# Reading a nanobody interface on a CsbD-like protein

The target, a CsbD-like domain-containing protein from Nitrosomonadales: MNWDHIENNWDDFKGKIKQNWTEISDQQLEMVAGKRDRFARVIQRTYHIGPSEAELQLSDWQNSQINIDGHFYARSPLLHKHF

The starting nanobody: EVQLLESGGGLVQPGGSLRLSCAASGRTSSIKIMGWFRQAPGKGREFVATIYKYGDSTYYGDSVKGRFTISRDNSKNTAYLQMNSLRAEDTAVYYCAAARGYYRLDAGPEAYNYWGQGTQVTVSS

Co-folded model of the target and the binder:
């Protein structure tokens, strides 16, 4: 799943993120505001790991987010619903 | 669901070495941390060592630091514990554990979702 989709739907992903990174707080996720570079830095600081290791964790999580259409087109009558 | 199977335990003299293995099977893609705990008779589970599945950071209990080394091979879904300079106080049942989420590597046993049945390590002259 590309990060632009995650950023634009950040509130929908916060719950999944807390399940995957249990030490990250709601306040930290608000400060991240969907920005991938900020999120990578929060991971580094919270878990005391370097940039390369945080990137491995983040890429694993991002790649595990299943896009329902599998081909990057929204499958929904909700295509008209907002963005 | 994940199953963990420990192997490599046994009887060893003080100063000796053992290598434990923990093979994970089932939905292993859900695992983020693997680690080892141990339990001597009449005691709670003691933290031994942990490692992130994605990354190389490790953490060791103070009583084993410098003597034990945790490693992993993700292609085999296996974690290893190399135990050197063994002492009588290392005698315990050693349990493999795995967590579905990222915790700090010093997290206690409540952080771990999956547990093996244990392998006995006995250090005796």
């Amino acid at each position: 799943m590309n990060w632009d989709h995650i950023e634009n739907n950040w509130d929908d992903f916060k719950g999944k993120i807390k399940q995957n990174w249990t030490e990250i707080s709601d306040q930290q996720l608000e400060m991240v505001a969907g920005k991938r570079d900020r999120f990578a830095r929060v991971i580094q600081r919270t878990y005391h790991i370097g940039p390369s290791e945080a990137e491995l964790q983040l890429s694993d999580w991002q790649n595990s987010q299943i896009n329902i259409d599998g081909h990057f087109y929204a499958r929904s009558p909700l295509l008209h619903k907002h963005f | 669901e994940v199953q963990l199977l420990e192997s490599g335990g046994g009887l060893v003299q003080p100063g000796g070495s053992l290598r434990l293995s923990c093979a994970a099977s089932g939905r292993t893609s859900s695992i983020k941390i693997m680690g080892w705990f141990r339990q001597a008779p009449g005691k709670g589970r003691e933290f031994v060592a942990t490692i992130y599945k994605y990354g190389d950071s490790t953490y060791y209990g103070d009583s084993v630091k410098g003597r034990f080394t945790i490693s992993r091979d993700n292609s085999k879904n296996t974690a290893y514990l190399q135990m050197n300079s063994l002492r009588a106080e290392d005698t315990a049942v050693y349990y493999c554990a795995a967590a579905r989420g990222y915790y700090r590597l010093d997290a206690g046993p409540e952080a771990y979702n999956y547990w093996g049945q244990g392998t006995q390590v006995t250090v005796s002259s």

Residues are numbered sequentially along each chain, without an antibody numbering scheme. The site on the target combines helical residues (Gln19, Asn20, Thr46, Tyr47, Glu53, Leu56, Gln57 and Asp60) with loop residues (Trp21, Thr22, Glu23, His48 and Ile49). The nanobody's CDR1 and CDR2 loops face the stretch from Ile49 to Asp60, while CDR3 lies against Asn20 to Thr22 and reaches Thr46, Tyr47 and Gln57.

All structures and binding effects here are computed by a model, and none is measured. Each candidate carries mutations in the binder and is compared with the parent sequence, meaning the best design up to that point.

## The three loops against the target

The first candidate has phenylalanine in place of Gly55, and its predicted binding is much weaker than that of the parent sequence. Gly55, in CDR2, only grazes the target's Glu53 and Leu56, and with phenylalanine the model finds no reliable binding arrangement. A bulky ring may not fit so near the helix, or the loop may need a backbone shape that glycine adopts more easily.

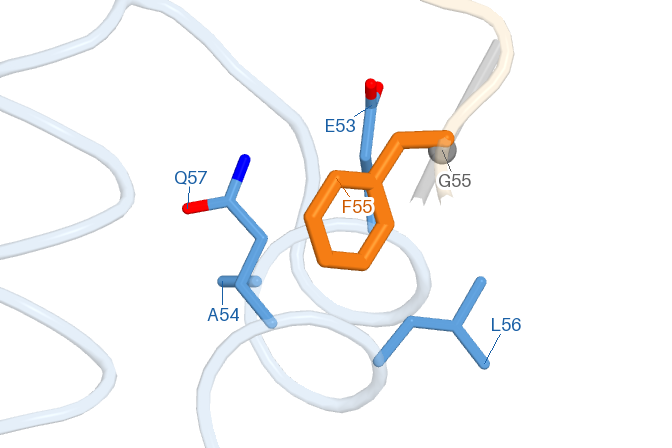
Phenylalanine in place of Gly55, laid onto the parent's pose near target Glu53 and Leu56, with the old residue gray, the new orange and the target's residues blue. These views use one predicted model apiece and draw its polar contacts as dashes; a bond that most other predictions lack is treated as absent in the text.

Methionine in place of Tyr102, together with aspartate in place of Tyr103, gives a candidate whose computed binding is far inferior. In the parent, Tyr102 of CDR3 packs against the target's Asn20, Trp21, Tyr47 and Gln57. Its backbone hydrogen-bonds to the backbones of Asn20 and Thr22 and to the side chains of Thr22 and Tyr47, while neighbouring Tyr103 rests on Thr22. The candidate cannot be placed with confidence, and either mutation could be responsible.

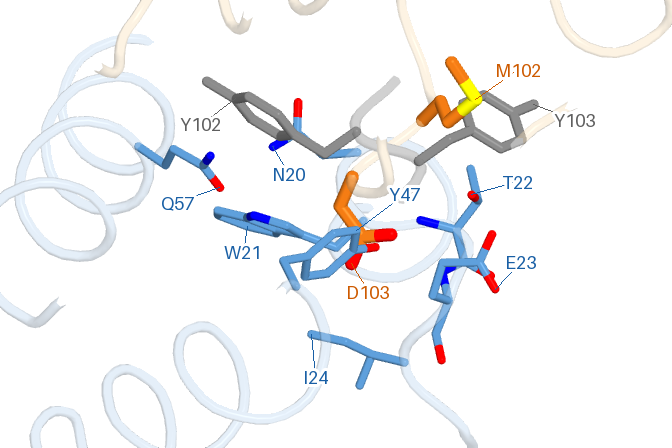
Methionine and aspartate in place of Tyr102 and Tyr103, laid onto the parent's pose among target Asn20, Trp21, Thr22 and Tyr47.

With glutamate in place of Lys32, predicted affinity stands far below the parent's. Lys32, in CDR1, forms a salt bridge with the target's Asp60. Reversing its charge would bring like charges together, a plausible reason why no dependable pose emerges.

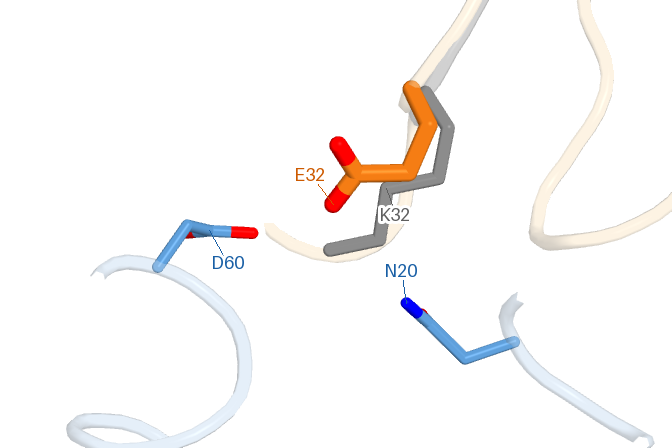
Glutamate in place of Lys32, laid onto the parent's pose near target Asn20 and Asp60.

## CDR3 beside Trp21 and Tyr47

Owing to histidine in place of Tyr102, the modelled complex weakens. The position of the binder becomes uncertain, so the new contacts cannot be read. Histidine is aromatic but smaller and more polar than tyrosine, and it may fill the space by the target's Trp21 and Tyr47 less well.

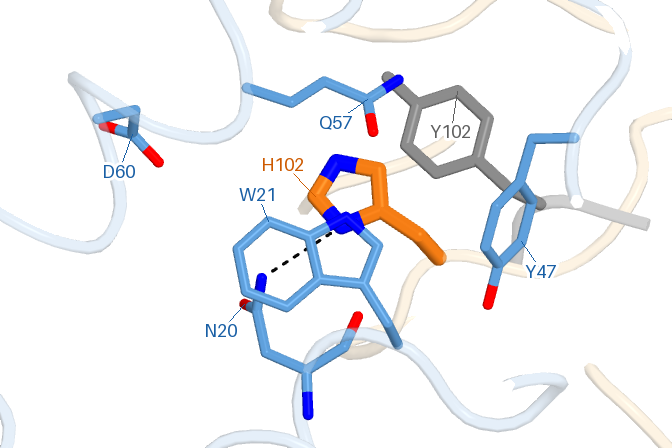
Histidine in place of Tyr102, with target Asn20, Trp21, Tyr47 and Gln57.

The candidate with phenylalanine in place of Tyr102 is also expected to bind worse. Phenylalanine keeps the same packing partners and backbone hydrogen bonds, so the contacts do not explain the loss. The only chemical difference is the hydroxyl group, which may help the ring sit among polar target residues such as Asn20 and Gln57.

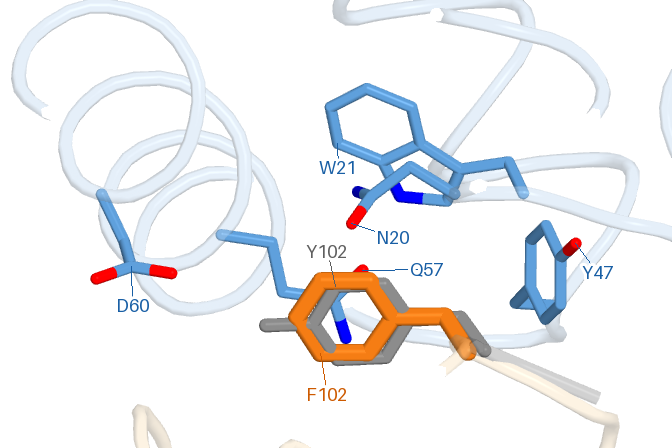
Phenylalanine in place of Tyr102, with target Asn20, Trp21, Tyr47 and Gln57.

If isoleucine in place of Tyr103 is tested, the prediction is that it comes out ahead of the parent. Where tyrosine packs on the target's Thr22, isoleucine merely brushes Thr22, Glu23 and Tyr47. The gains appear elsewhere: the binder's Arg104 now packs against Tyr47 and His48, and its Ser57 against Glu53. A more compact side chain may let the surrounding residues settle closer. This candidate becomes the parent sequence.

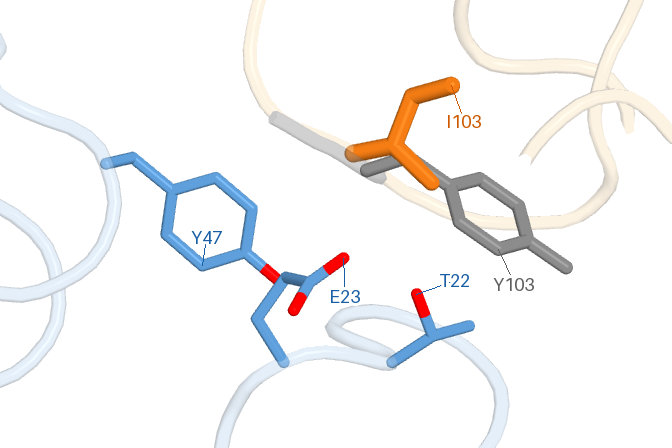
Isoleucine in place of Tyr103, with target Thr22, Glu23 and Tyr47.

## The CDR2 tyrosines and the periphery

The next candidate combines valine in place of Tyr52 with glycine in place of Tyr54, and its predicted binding is much weaker. In the current parent, these CDR2 rings pack on the target's Glu53 and Asp60 respectively. Without them the model settles on no trustworthy pose. Too much contact surface is probably removed, though the two mutations cannot be judged separately.

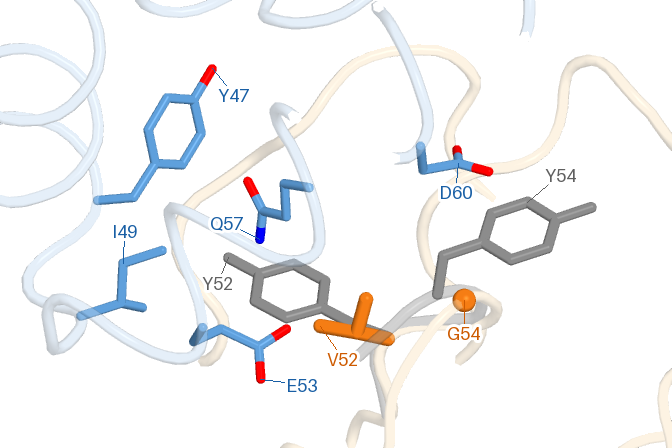
Valine and glycine in place of Tyr52 and Tyr54, laid onto the parent's pose near target Ile49, Glu53 and Asp60.

Set against the parent, alanine in place of Ile31 plus serine in place of Ala99 proves superior in computed binding. Neither position, in CDR1 and CDR3 respectively, touches the target steadily before or after. The backbones of the binder's Asp56 and Ser57 even lose their hydrogen bonds to the target's Glu53. The contacts therefore leave the gain unexplained, although an indirect effect on loop shape is possible. Both mutations are carried forward, with no way to divide the credit.

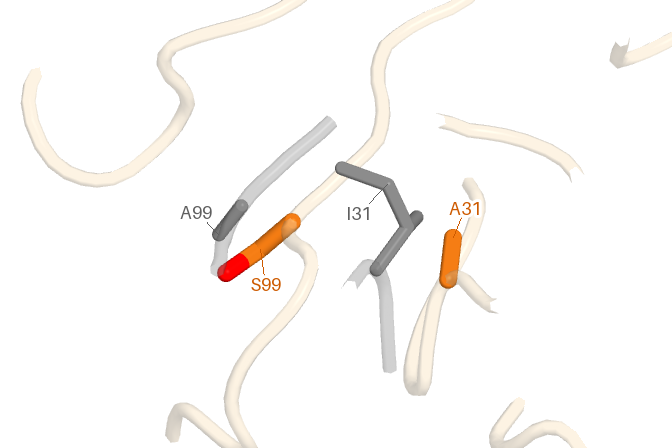
Alanine in place of Ile31 and serine in place of Ala99, with no target residue near enough to be drawn.

## Around Asn20, Thr22 and Glu53

Predicted affinity with tryptophan in place of Tyr102 stands below that of the new parent. Tryptophan keeps the packing on the target's Asn20, Trp21, Tyr47 and Gln57, and its backbone even makes a hydrogen bond to the Thr22 backbone that this parent lacks. Again the contacts do not account for the result. With smaller rings also losing, the site seems to suit tyrosine's particular size and polarity.

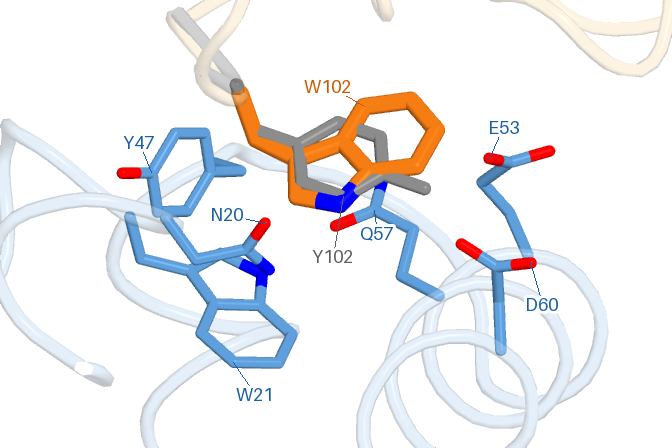
Tryptophan in place of Tyr102, with target Asn20, Trp21, Tyr47 and Gln57.

With arginine in place of Tyr52, the modelled complex weakens sharply. Tyr52 packs on the target's Glu53, and although a positive charge might seem a natural partner for glutamate, the candidate yields no convincing pose. The position may need a firm ring to pack with more than it needs an opposite charge.

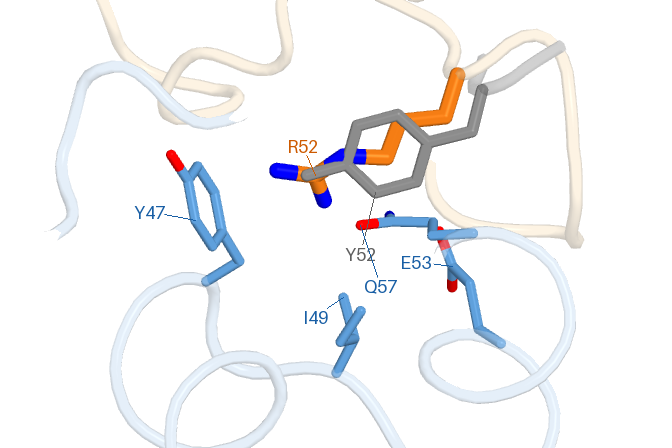
Arginine in place of Tyr52, with target Tyr47, Ile49, Glu53 and Gln57.

The candidate with arginine in place of Tyr102 is expected to bind far worse. Tyrosine's packing and backbone hydrogen bonds give way to an uncertain placement of the binder. A flexible, charged chain is probably a poor substitute for a ring beside the target's Trp21 and Tyr47, and the loss exceeds that for any aromatic replacement tried.

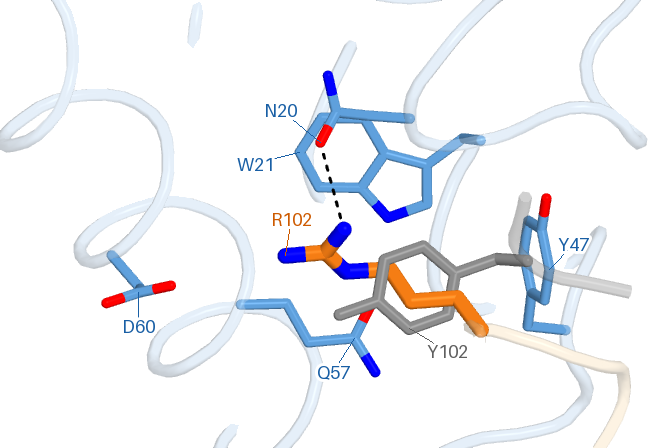
Arginine in place of Tyr102, with target Asn20, Trp21, Tyr47 and Gln57.

Asparagine in place of Ile103 should, by prediction, come out behind the parent. Both side chains lightly touch the target's Thr22, Glu23 and Tyr47, and the binder's Ser30 gains a contact with Pro77, outside the main site. These contacts offer no clear explanation. Since the two residues are similar in size, the polar amide may be the drawback.

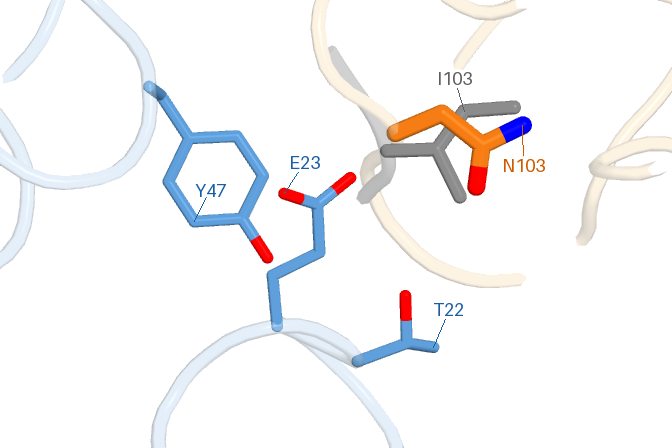
Asparagine in place of Ile103, with target Thr22, Glu23 and Tyr47.

For the candidate with aspartate in place of Gly101, predicted binding is much weaker than the parent's. This CDR3 glycine just skims the target's Gln19 and Asn20, whereas aspartate packs on Thr22. A new contact is not necessarily a useful one: a charged side chain here may crowd the loop just where the backbone of the binder's Tyr102 meets the target.

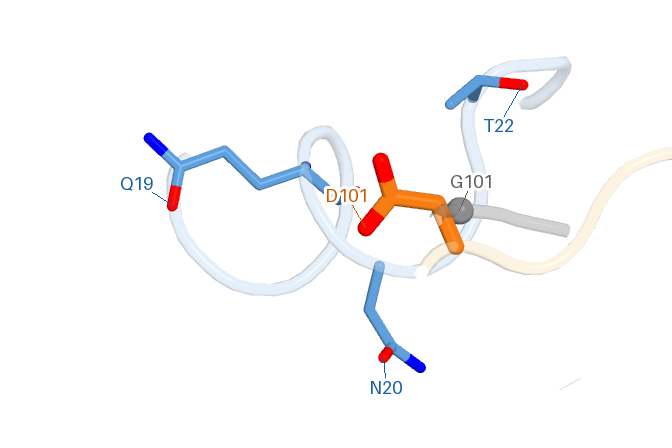
Aspartate in place of Gly101, with target Gln19, Asn20 and Thr22.

## The Leu56 patch and the Glu23 edge

When leucine in place of Tyr54 is set against the parent, its computed binding is superior. The parent's tyrosine packs only on the target's Asp60, while leucine packs on both Asp60 and Leu56. A branched hydrocarbon side chain plausibly makes a better nonpolar fit against Leu56 on the helix surface. Leu54 joins the parent sequence.

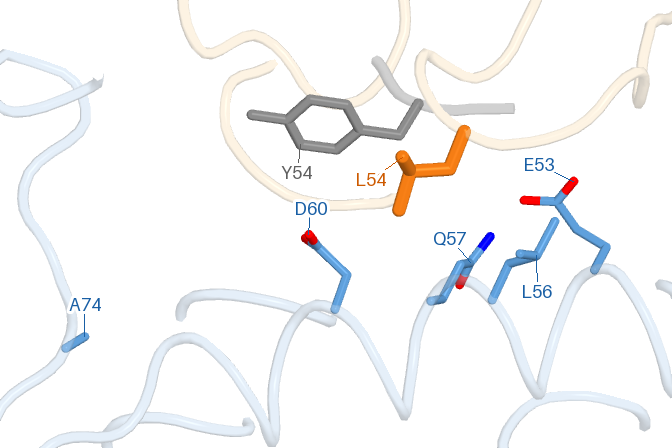
Leucine in place of Tyr54, with target Glu53, Leu56, Gln57 and Asp60.

With histidine in place of Ile103, predicted affinity stands far below the parent's. Histidine packs on the target's Glu23, which isoleucine only brushes. Elsewhere, the binder's Lys32 regains its salt bridge to Asp60 and the Ser57 backbone its hydrogen bond to Glu53, but Tyr52 and Ser57 both stop packing on Glu53. The ring may shift the whole binder, trading close packing for polar contacts that do not compensate.

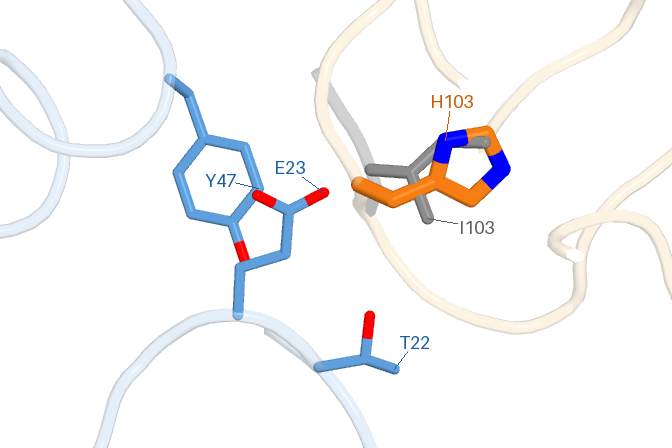
Histidine in place of Ile103, with target Thr22, Glu23 and Tyr47.

Owing to threonine in place of Ser30 together with glycine in place of Arg104, the modelled complex weakens. Position 30, in CDR1, has no steady target contact either way. Arg104, in CDR3, packs on the target's Glu23, Tyr47 and His48, hydrogen-bonding to His48 through its side chain and to Glu23 through its backbone. Glycine keeps only a faint touch on Glu23 and Tyr47, and the binder's Tyr52 and Ser57 lose their packing on Glu53. Removing arginine is the likelier cause, but no candidate tests it alone.

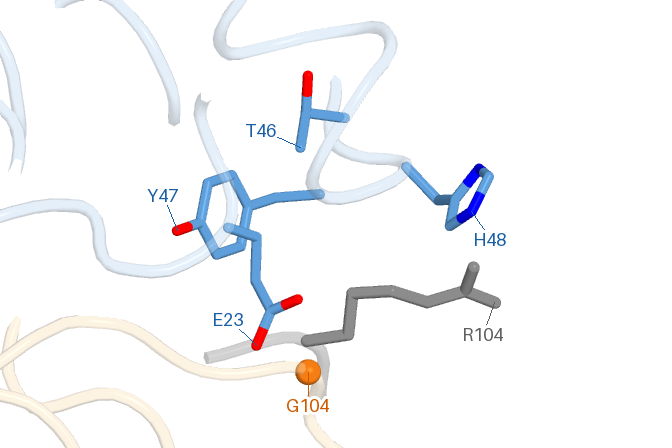
Glycine in place of Arg104, with target Glu23, Thr46, Tyr47 and His48.

## The resulting interface

The best design overall carries Ala31, Leu54, Ser99 and Ile103. It is predicted to bind far better than the starting nanobody, and its interface is modelled with confidence.

Its sequence: EVQLLESGGGLVQPGGSLRLSCAASGRTSSAKIMGWFRQAPGKGREFVATIYKLGDSTYYGDSVKGRFTISRDNSKNTAYLQMNSLRAEDTAVYYCAASRGYIRLDAGPEAYNYWGQGTQVTVSS

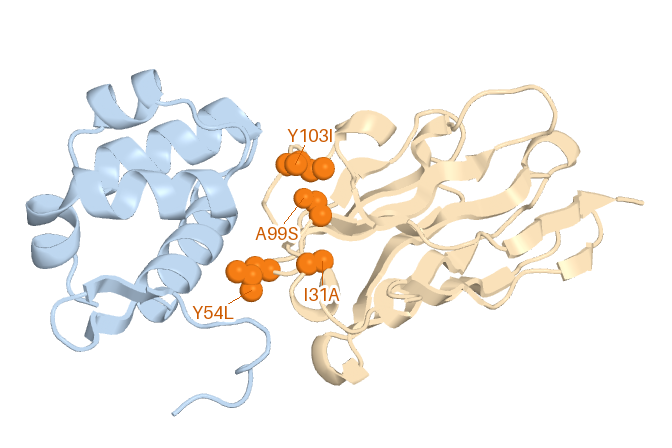
The whole final complex, with the target pale blue, the binder pale orange and the side chains that differ from the start as orange spheres.

The predictions favor a binder that holds this target through CDR3 and CDR2 together. In CDR3, they favor tyrosine at 102, with its ring against the target's Asn20, Trp21, Tyr47 and Gln57 and its backbone hydrogen-bonded to the target. Beside it, they favor compact, nonpolar isoleucine at 103 and probably arginine at 104, reaching Glu23, Tyr47 and His48. In CDR2, the preferred arrangement has Tyr52 and Ser57 against the target's Glu53, with serine supplying a hydrogen bond, and leucine at 54 against Leu56 and Asp60. Away from the contacts, Ala31 and Ser99 are favored as a pair.

The predictions argue against bulk at the binder's Gly55, an acidic side chain at Gly101, arginine at 52, asparagine or histidine at 103, and replacing Tyr102 even with another ring. They also disfavor a negative charge at 32, near the target's Asp60, although the lysine's salt bridge is not a steady feature of the final interface.